# Mutating a minibinder against a Leptospira DUF1499 domain-containing protein

Target, a DUF1499 domain-containing protein from Leptospira: MRNHKSTTAITLSFVVMLLTNCTGTRPDNLGIRTGKLLDCPKTPNCINSFSDPSDKEHFRNPEPYKKPTSEAMGILKQRILSFPRTKIIKEENNYLYVEFTSLLMRYVDDVEFYFDEKSKLLHFRSASRLGKSDLGVNRKRIETLLKEIEI

Starting binder: SREELIEKLRELVREYKDPYSNIVDVLVAVVKGITMILEMAEDEGQLDDDLQELINELLIFGINKVIDYLESQ

Predicted structure:
């Protein structure tokens, strides 16, 4: 007779996952490592400003910024939170990790932003947690978020 | 209502989440789902961003099923 809070939460989460299961498991290997973000997998559902520029499938130029990092972060956060179904997972002085969840299937994209203060470049990685093709969703998200952003 | 549409779409695709689903039946379900969304758009007089997102999600679902099918050959 196990009716602990954690046991109940695990059981309810399992049932929800069986009913709506395209959420996947949050990765534990994201973040800034050796001054970079995690490489993209081979699948075309990932955009990364650190990718080789010749890798057209994964590469997008980082975004220059002029304002102090804390101010640029605040502006970016306001724009991110104006989008539906966003959840900030981690926030540090120069780093932001956000989950974007889709409306129908509950697909989760893991989106990271890294403000490199030395170069004054905003780097990012936007990747689908599951699947292989995203039909350009991650690239379109970055383009929309950064379009005419005044940072 | 949009909520009723979303529930019907979820029910429609739930039958084909199994990796062993027949690929033709999966694709038929995708087309059926897109048709339902387009009927809602016609009833409302517009195809807004949310309805376009629903279509795109069904397309992503279908494309990934096709990829899985091709990789299993």

All structures and binding effects described here are computed rather than measured.

## I6S, R10Q, E53Y, L54N

The starting binder is the first parent sequence. Its I6 (helix 1) and L54 (helix 3) rest against target L103, R10 and E53 hydrogen-bond to that loop's backbone, and E53 forms a salt bridge with target R85.

With I6S, R10Q, E53Y and L54N, the predicted interface is far worse, and the mutant is dropped. No reliable pose emerges, plausibly because hydrophobic packing and charged anchors disappear together.

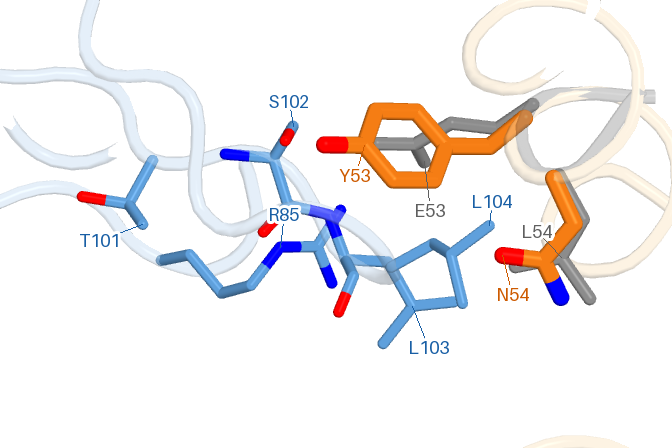
E53Y and L54N overlaid on the parent pose, with old side chains gray, new ones orange, and target residues including R85, L103 and L104 blue. Here and below, any dashes link polar atoms that lie close in one sampled model; the description keeps to bonds found in a majority of the models.

## K17R, E53Q, L54G, L58Y

Binder K17 grazes target N21 and M105, E53 pairs with target R85, and L54 and L58 cover target L104. Introduced into the parent sequence, these changes produce a predicted loss in binding and are discarded.

Y58 reaches target L104 and M105, but Q53 and G54 make only glancing contacts, and R17 has no steady partner. Glycine may cost both packing and helix stability.

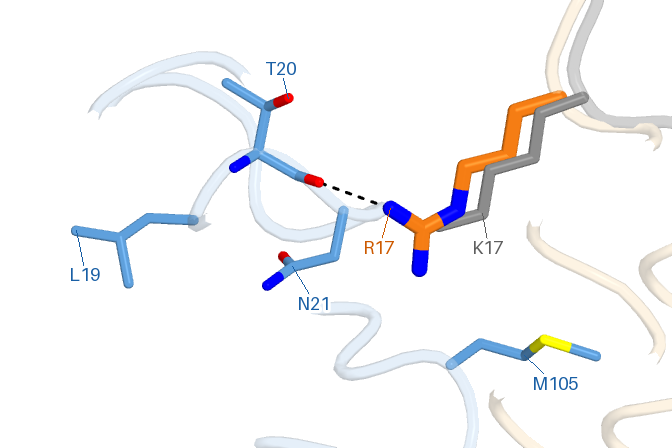
K17R near target L19, N21 and M105.

## E57Q, I67D

Binder E57 hydrogen-bonds to target S102 and the L103–M105 backbone, while I67 lies against target K132. Should E57Q and I67D be adopted, the target is expected to be held far more weakly, so the parent sequence stands.

The mutant cannot be placed with confidence. A carboxylate probably suits the loop's backbone NH groups better than an amide, though losing I67's packing may also matter.

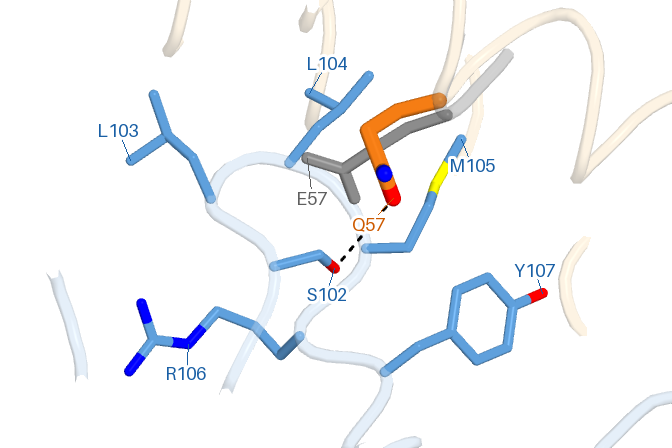
E57Q beside target S102–Y107.

## R14A, L54I

Binder R14, in helix 1, has no stable partner, and L54 sits against target L103 and L104. The computed effect of R14A and L54I on binding is favorable, and this mutant becomes the parent sequence.

I54 keeps both leucine contacts. Binder A14 and K17 now meet target L19, and E11 meets target V16. Removing the bulky arginine may let helix 1 approach this target helix, but neither change is tested alone.

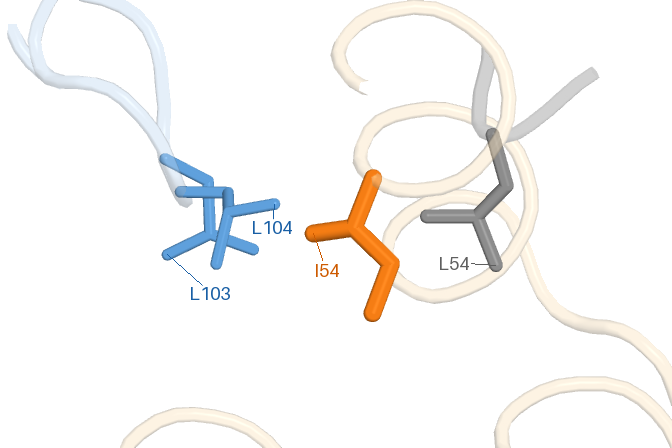
L54I with target L103 and L104.

## E53D, E57D

These changes shorten the binder acids that engage target R85 and S102–M105. The predicted interface is about as good as that of the parent sequence, which is retained.

D53 keeps the salt bridge, and binder D50 adds another to target R85. D57 loses the bond to target L103's backbone but gains contact with Y107. The gains and losses seem to balance.

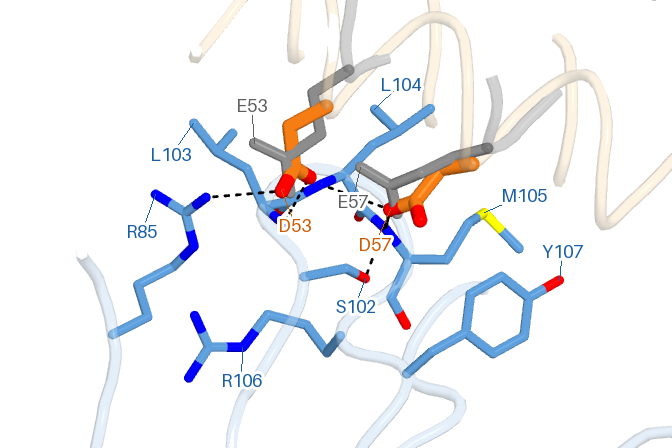
E53D and E57D with target R85 and S102–Y107.

## D50R, N64D

In helix 3, binder D50 touches target L103, and N64 hydrogen-bonds to the backbone of target K132 and S133. Together, D50R and N64D produce a large predicted loss in binding and are rejected.

There is no trustworthy pose to inspect. R50 might repel target R85, and D64 lacks the amide that could donate a hydrogen bond to a backbone carbonyl.

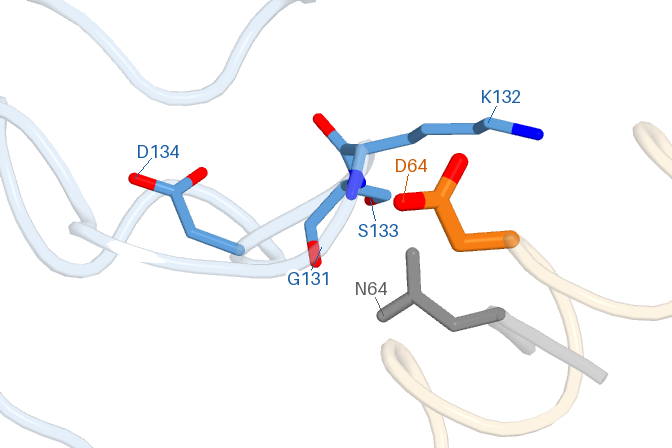
N64D overlaid on the parent pose, beside target G131–D134.

## E53D, N56Q, E57D, L59K

The shorter acids return at target R85 and S102–M105, now with N56Q and L59K. Binder N56 and L59 only brush target L135, with N56 also near target V137. With all four adopted, the target is predicted to be held more tightly, making this the parent sequence.

The aspartates behave much as before, Q56 settles against target V137, and K59 remains marginal. Since the acid pair alone is neutral, the gain probably involves the other changes, perhaps through glutamine's longer reach.

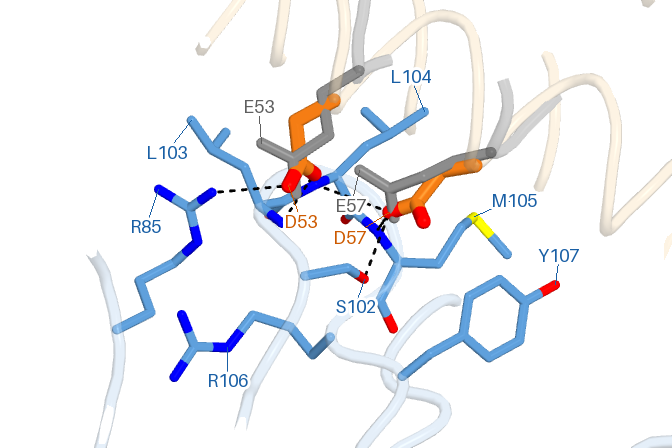
E53D and E57D facing target R85 and S102–Y107.

## K17R, I67V, D68G

Binder K17 skims target L19, while I67 lies along target K132 and D68 pairs with its charge. The modelled effect of these changes on binding is detrimental, and none is kept.

R17 gains packing and a backbone hydrogen bond at target L19, and V67 still meets target K132. G68 gives up the salt bridge and may loosen helix 3, which could outweigh those gains.

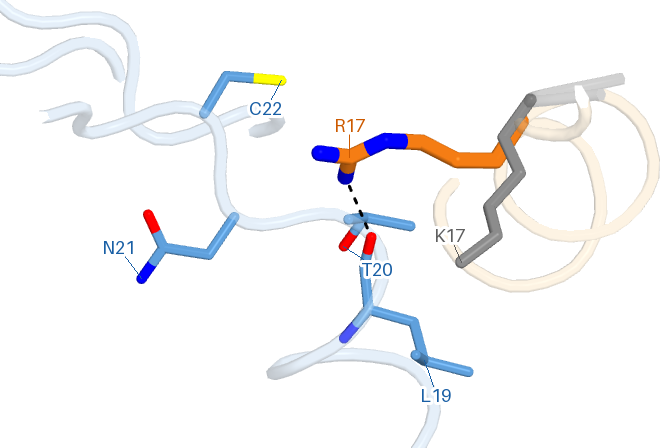
K17R beside target L19–C22.

## L9W, I60V

Binder L9 contacts target L104, and I60 nestles among target Y107, D134 and L135. With L9W and I60V, the computed interface is far worse than that of the parent sequence, which stays.

W9 has no lasting target contact, whereas V60 keeps all its partners. Tryptophan may be too bulky for the leucine's place, although looser packing by valine cannot be excluded.

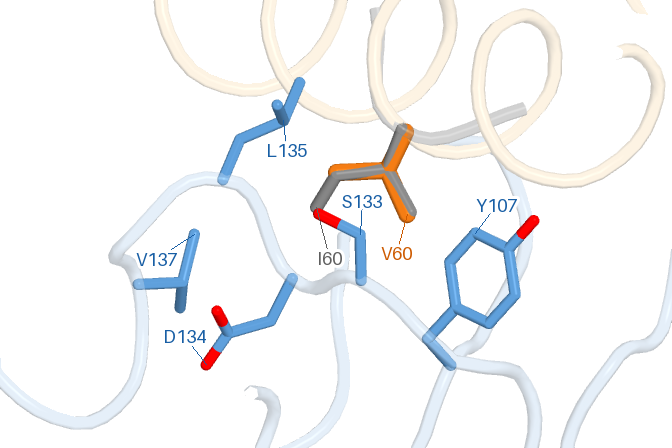
I60V among target Y107, D134 and L135.

## I6V, F61W, I67V

Binder I6, F61 and I67 lean on target L103, M105 and K132, respectively. Introduced into the parent sequence, the changes lower predicted binding and are set aside.

W61 still meets target M105, but both valines scarcely reach the target, suggesting that isoleucine's extra carbon is useful at these positions.

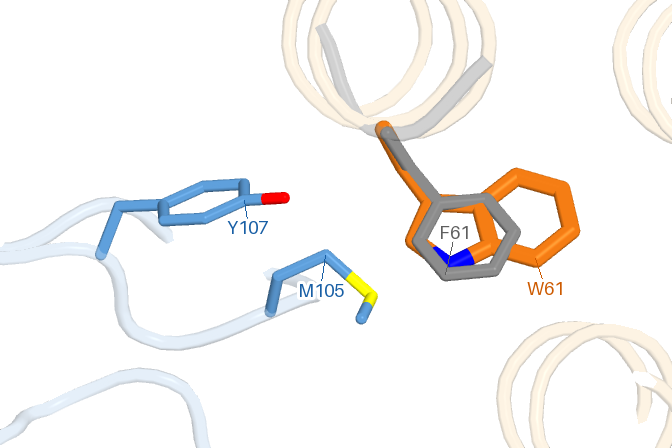
F61W near target M105 and Y107.

## D53T, E71A

Binder D53 and E71 form salt bridges with target R85 and K132, respectively. Should D53T and E71A be adopted, the target is expected to be held far more weakly, so both are left out.

Both bridges vanish, and binder R10 ends up near the like charge of target R106. Releasing both ends of the helix 3 interface may be the cause, perhaps compounded by threonine's low helix propensity.

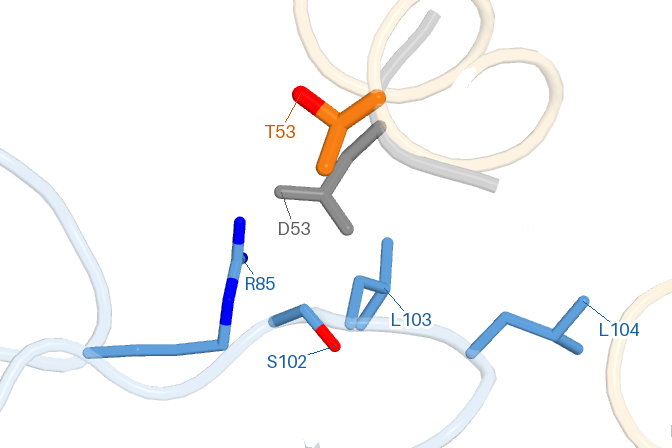
D53T near target R85 and L103.

## K17G, D53E, D57E

K17G removes a side chain that barely reaches target L19, while D53E and D57E restore the longer acids at target R85 and S102–M105. The predicted effect on binding is roughly neutral, and the parent sequence is unchanged.

The glutamates preserve the main polar contacts. Binder Q56 gains a bond to target L135's backbone, while binder D50 loses its salt bridge and F61 its packing. Either acid length appears acceptable.

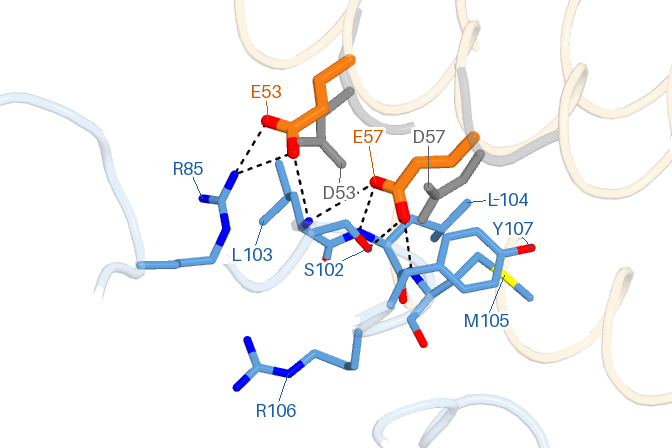
D53E and D57E with target R85 and S102–Y107.

## E7F, L58F

Binder E7, in helix 1, lightly touches target S13, and L58 presses against target L104. With phenylalanine at both positions, the predicted interface is worse than that of the parent sequence, and the mutant is dropped.

F7 spreads over target L12, S13 and V16, and F58 stays on target L104. These contacts do not explain the decline.

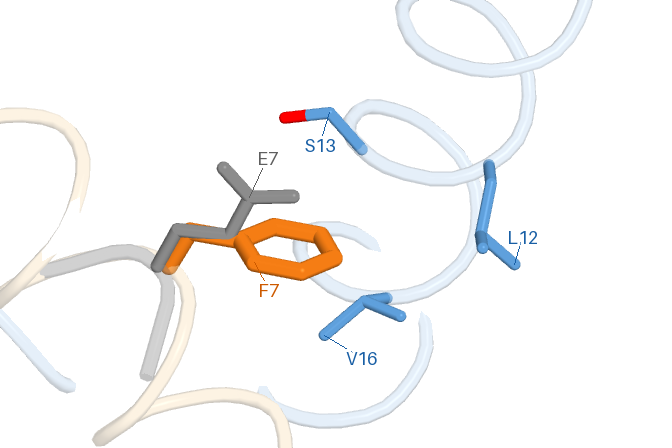
E7F against target L12, S13 and V16.

## I37V, E39K, I63A

Binder I37 and E39, in helix 2, make no steady contact with the target, while I63 lies against target L135. Introduced together, the changes produce a predicted gain in binding and enter the parent sequence.

V37 and K39 remain off the interface. A63 still touches target L135, now joined by binder K59, while F61 loses its packing against target M105. Alanine may let helix 3 settle differently, but indirect effects from helix 2 are also possible.

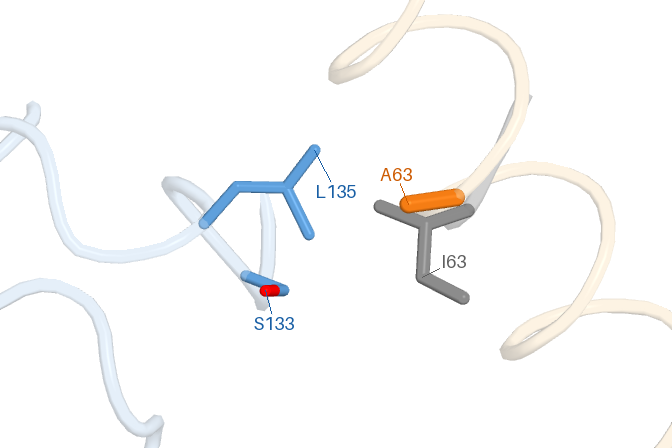
I63A beside target S133 and L135.

## D57E, K59F, I60R, E71D

Binder D57 grips the target's L104–M105 backbone, K59 and I60 touch target L135, and E71 pairs with target K132. If these changes are adopted, the modelled hold on the target weakens, so the parent sequence stands.

R60 gains a salt bridge to target D109 and a hydrogen bond to S128, and both new acids keep their partners. However, F59 hardly reaches target L135, binder D50 and D53 lose contacts, and R10 nears target R106. Accommodating arginine may shift the binder at the expense of other contacts.

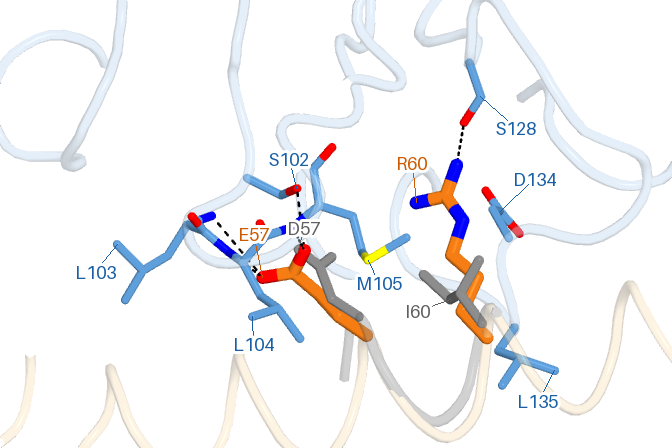
D57E and I60R with target S102–M105, S128, D134 and L135.

## R10L, D57Y

Binder R10 and D57 both hydrogen-bond to the backbone of the target's L103–M105 loop. The computed effect of R10L and D57Y on binding is strongly detrimental, and neither is kept.

No dependable pose results. Leucine cannot replace arginine's hydrogen bonds, and tyrosine is large and uncharged, so the loop probably loses both polar anchors.

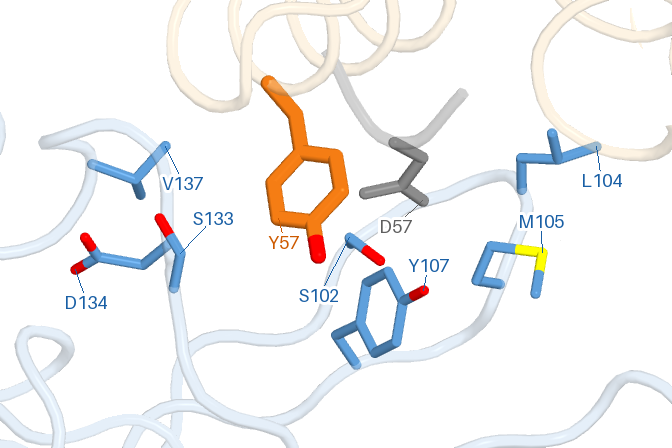
D57Y overlaid on the parent pose, near target S102, L104, M105 and Y107.

## E11H, D53G

Binder E11 grazes target V16, while D53 engages target R85, S102 and L103. With E11H and D53G, the predicted interface is about equal to that of the parent sequence, which is retained.

Neither new residue has a steady partner, and binder R10 again approaches target R106. D53's salt bridge therefore seems dispensable here, pointing to E71A or threonine itself in the earlier D53T, E71A loss.

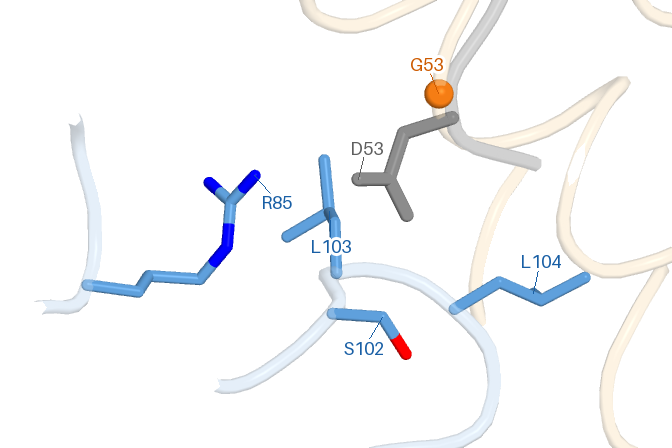
D53G near target R85 and S102–L104.

## The resulting design

The best design carries R14A, I37V, E39K, E53D, L54I, N56Q, E57D, L59K and I63A. Its interface is modelled confidently, and its predicted binding is far better than the starting binder's.

Final binder: SREELIEKLRELVAEYKDPYSNIVDVLVAVVKGITMVLKMAEDEGQLDDDLQDIIQDLKIFGANKVIDYLESQ

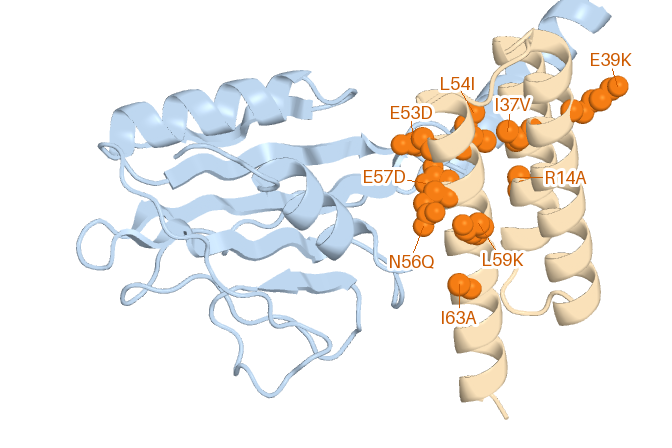
The final complex, with the target pale blue, the binder pale orange and changed side chains as orange spheres.

## What this target wants

The predictions favor aliphatic side chains around the target's hydrophobic L103–M105 loop, supplied by binder I6, L9, V13, I54 and L58. The loop's backbone takes polar partners: binder R10 and an acid of either length at 57. An acid at 53 pairs with target R85 but appears less essential.

Further along helix 3, favored designs place Q56 on target V137 and K59, I60 and A63 around target L135. Binder N64 bonds to the target's K132–S133 backbone, while I67, D68 and E71 surround that lysine. In helix 1, a small residue at 14 may ease the approach to target L19.

The predictions disfavor mutants that remove the charge at binder positions 10, 57, 68 or 71, shrink I6 or I67, or put aromatics at 9 or 58. Added contacts, as with F7 or R60, do not ensure a predicted gain. Because every mutant combines changes, these preferences for individual positions remain inferences.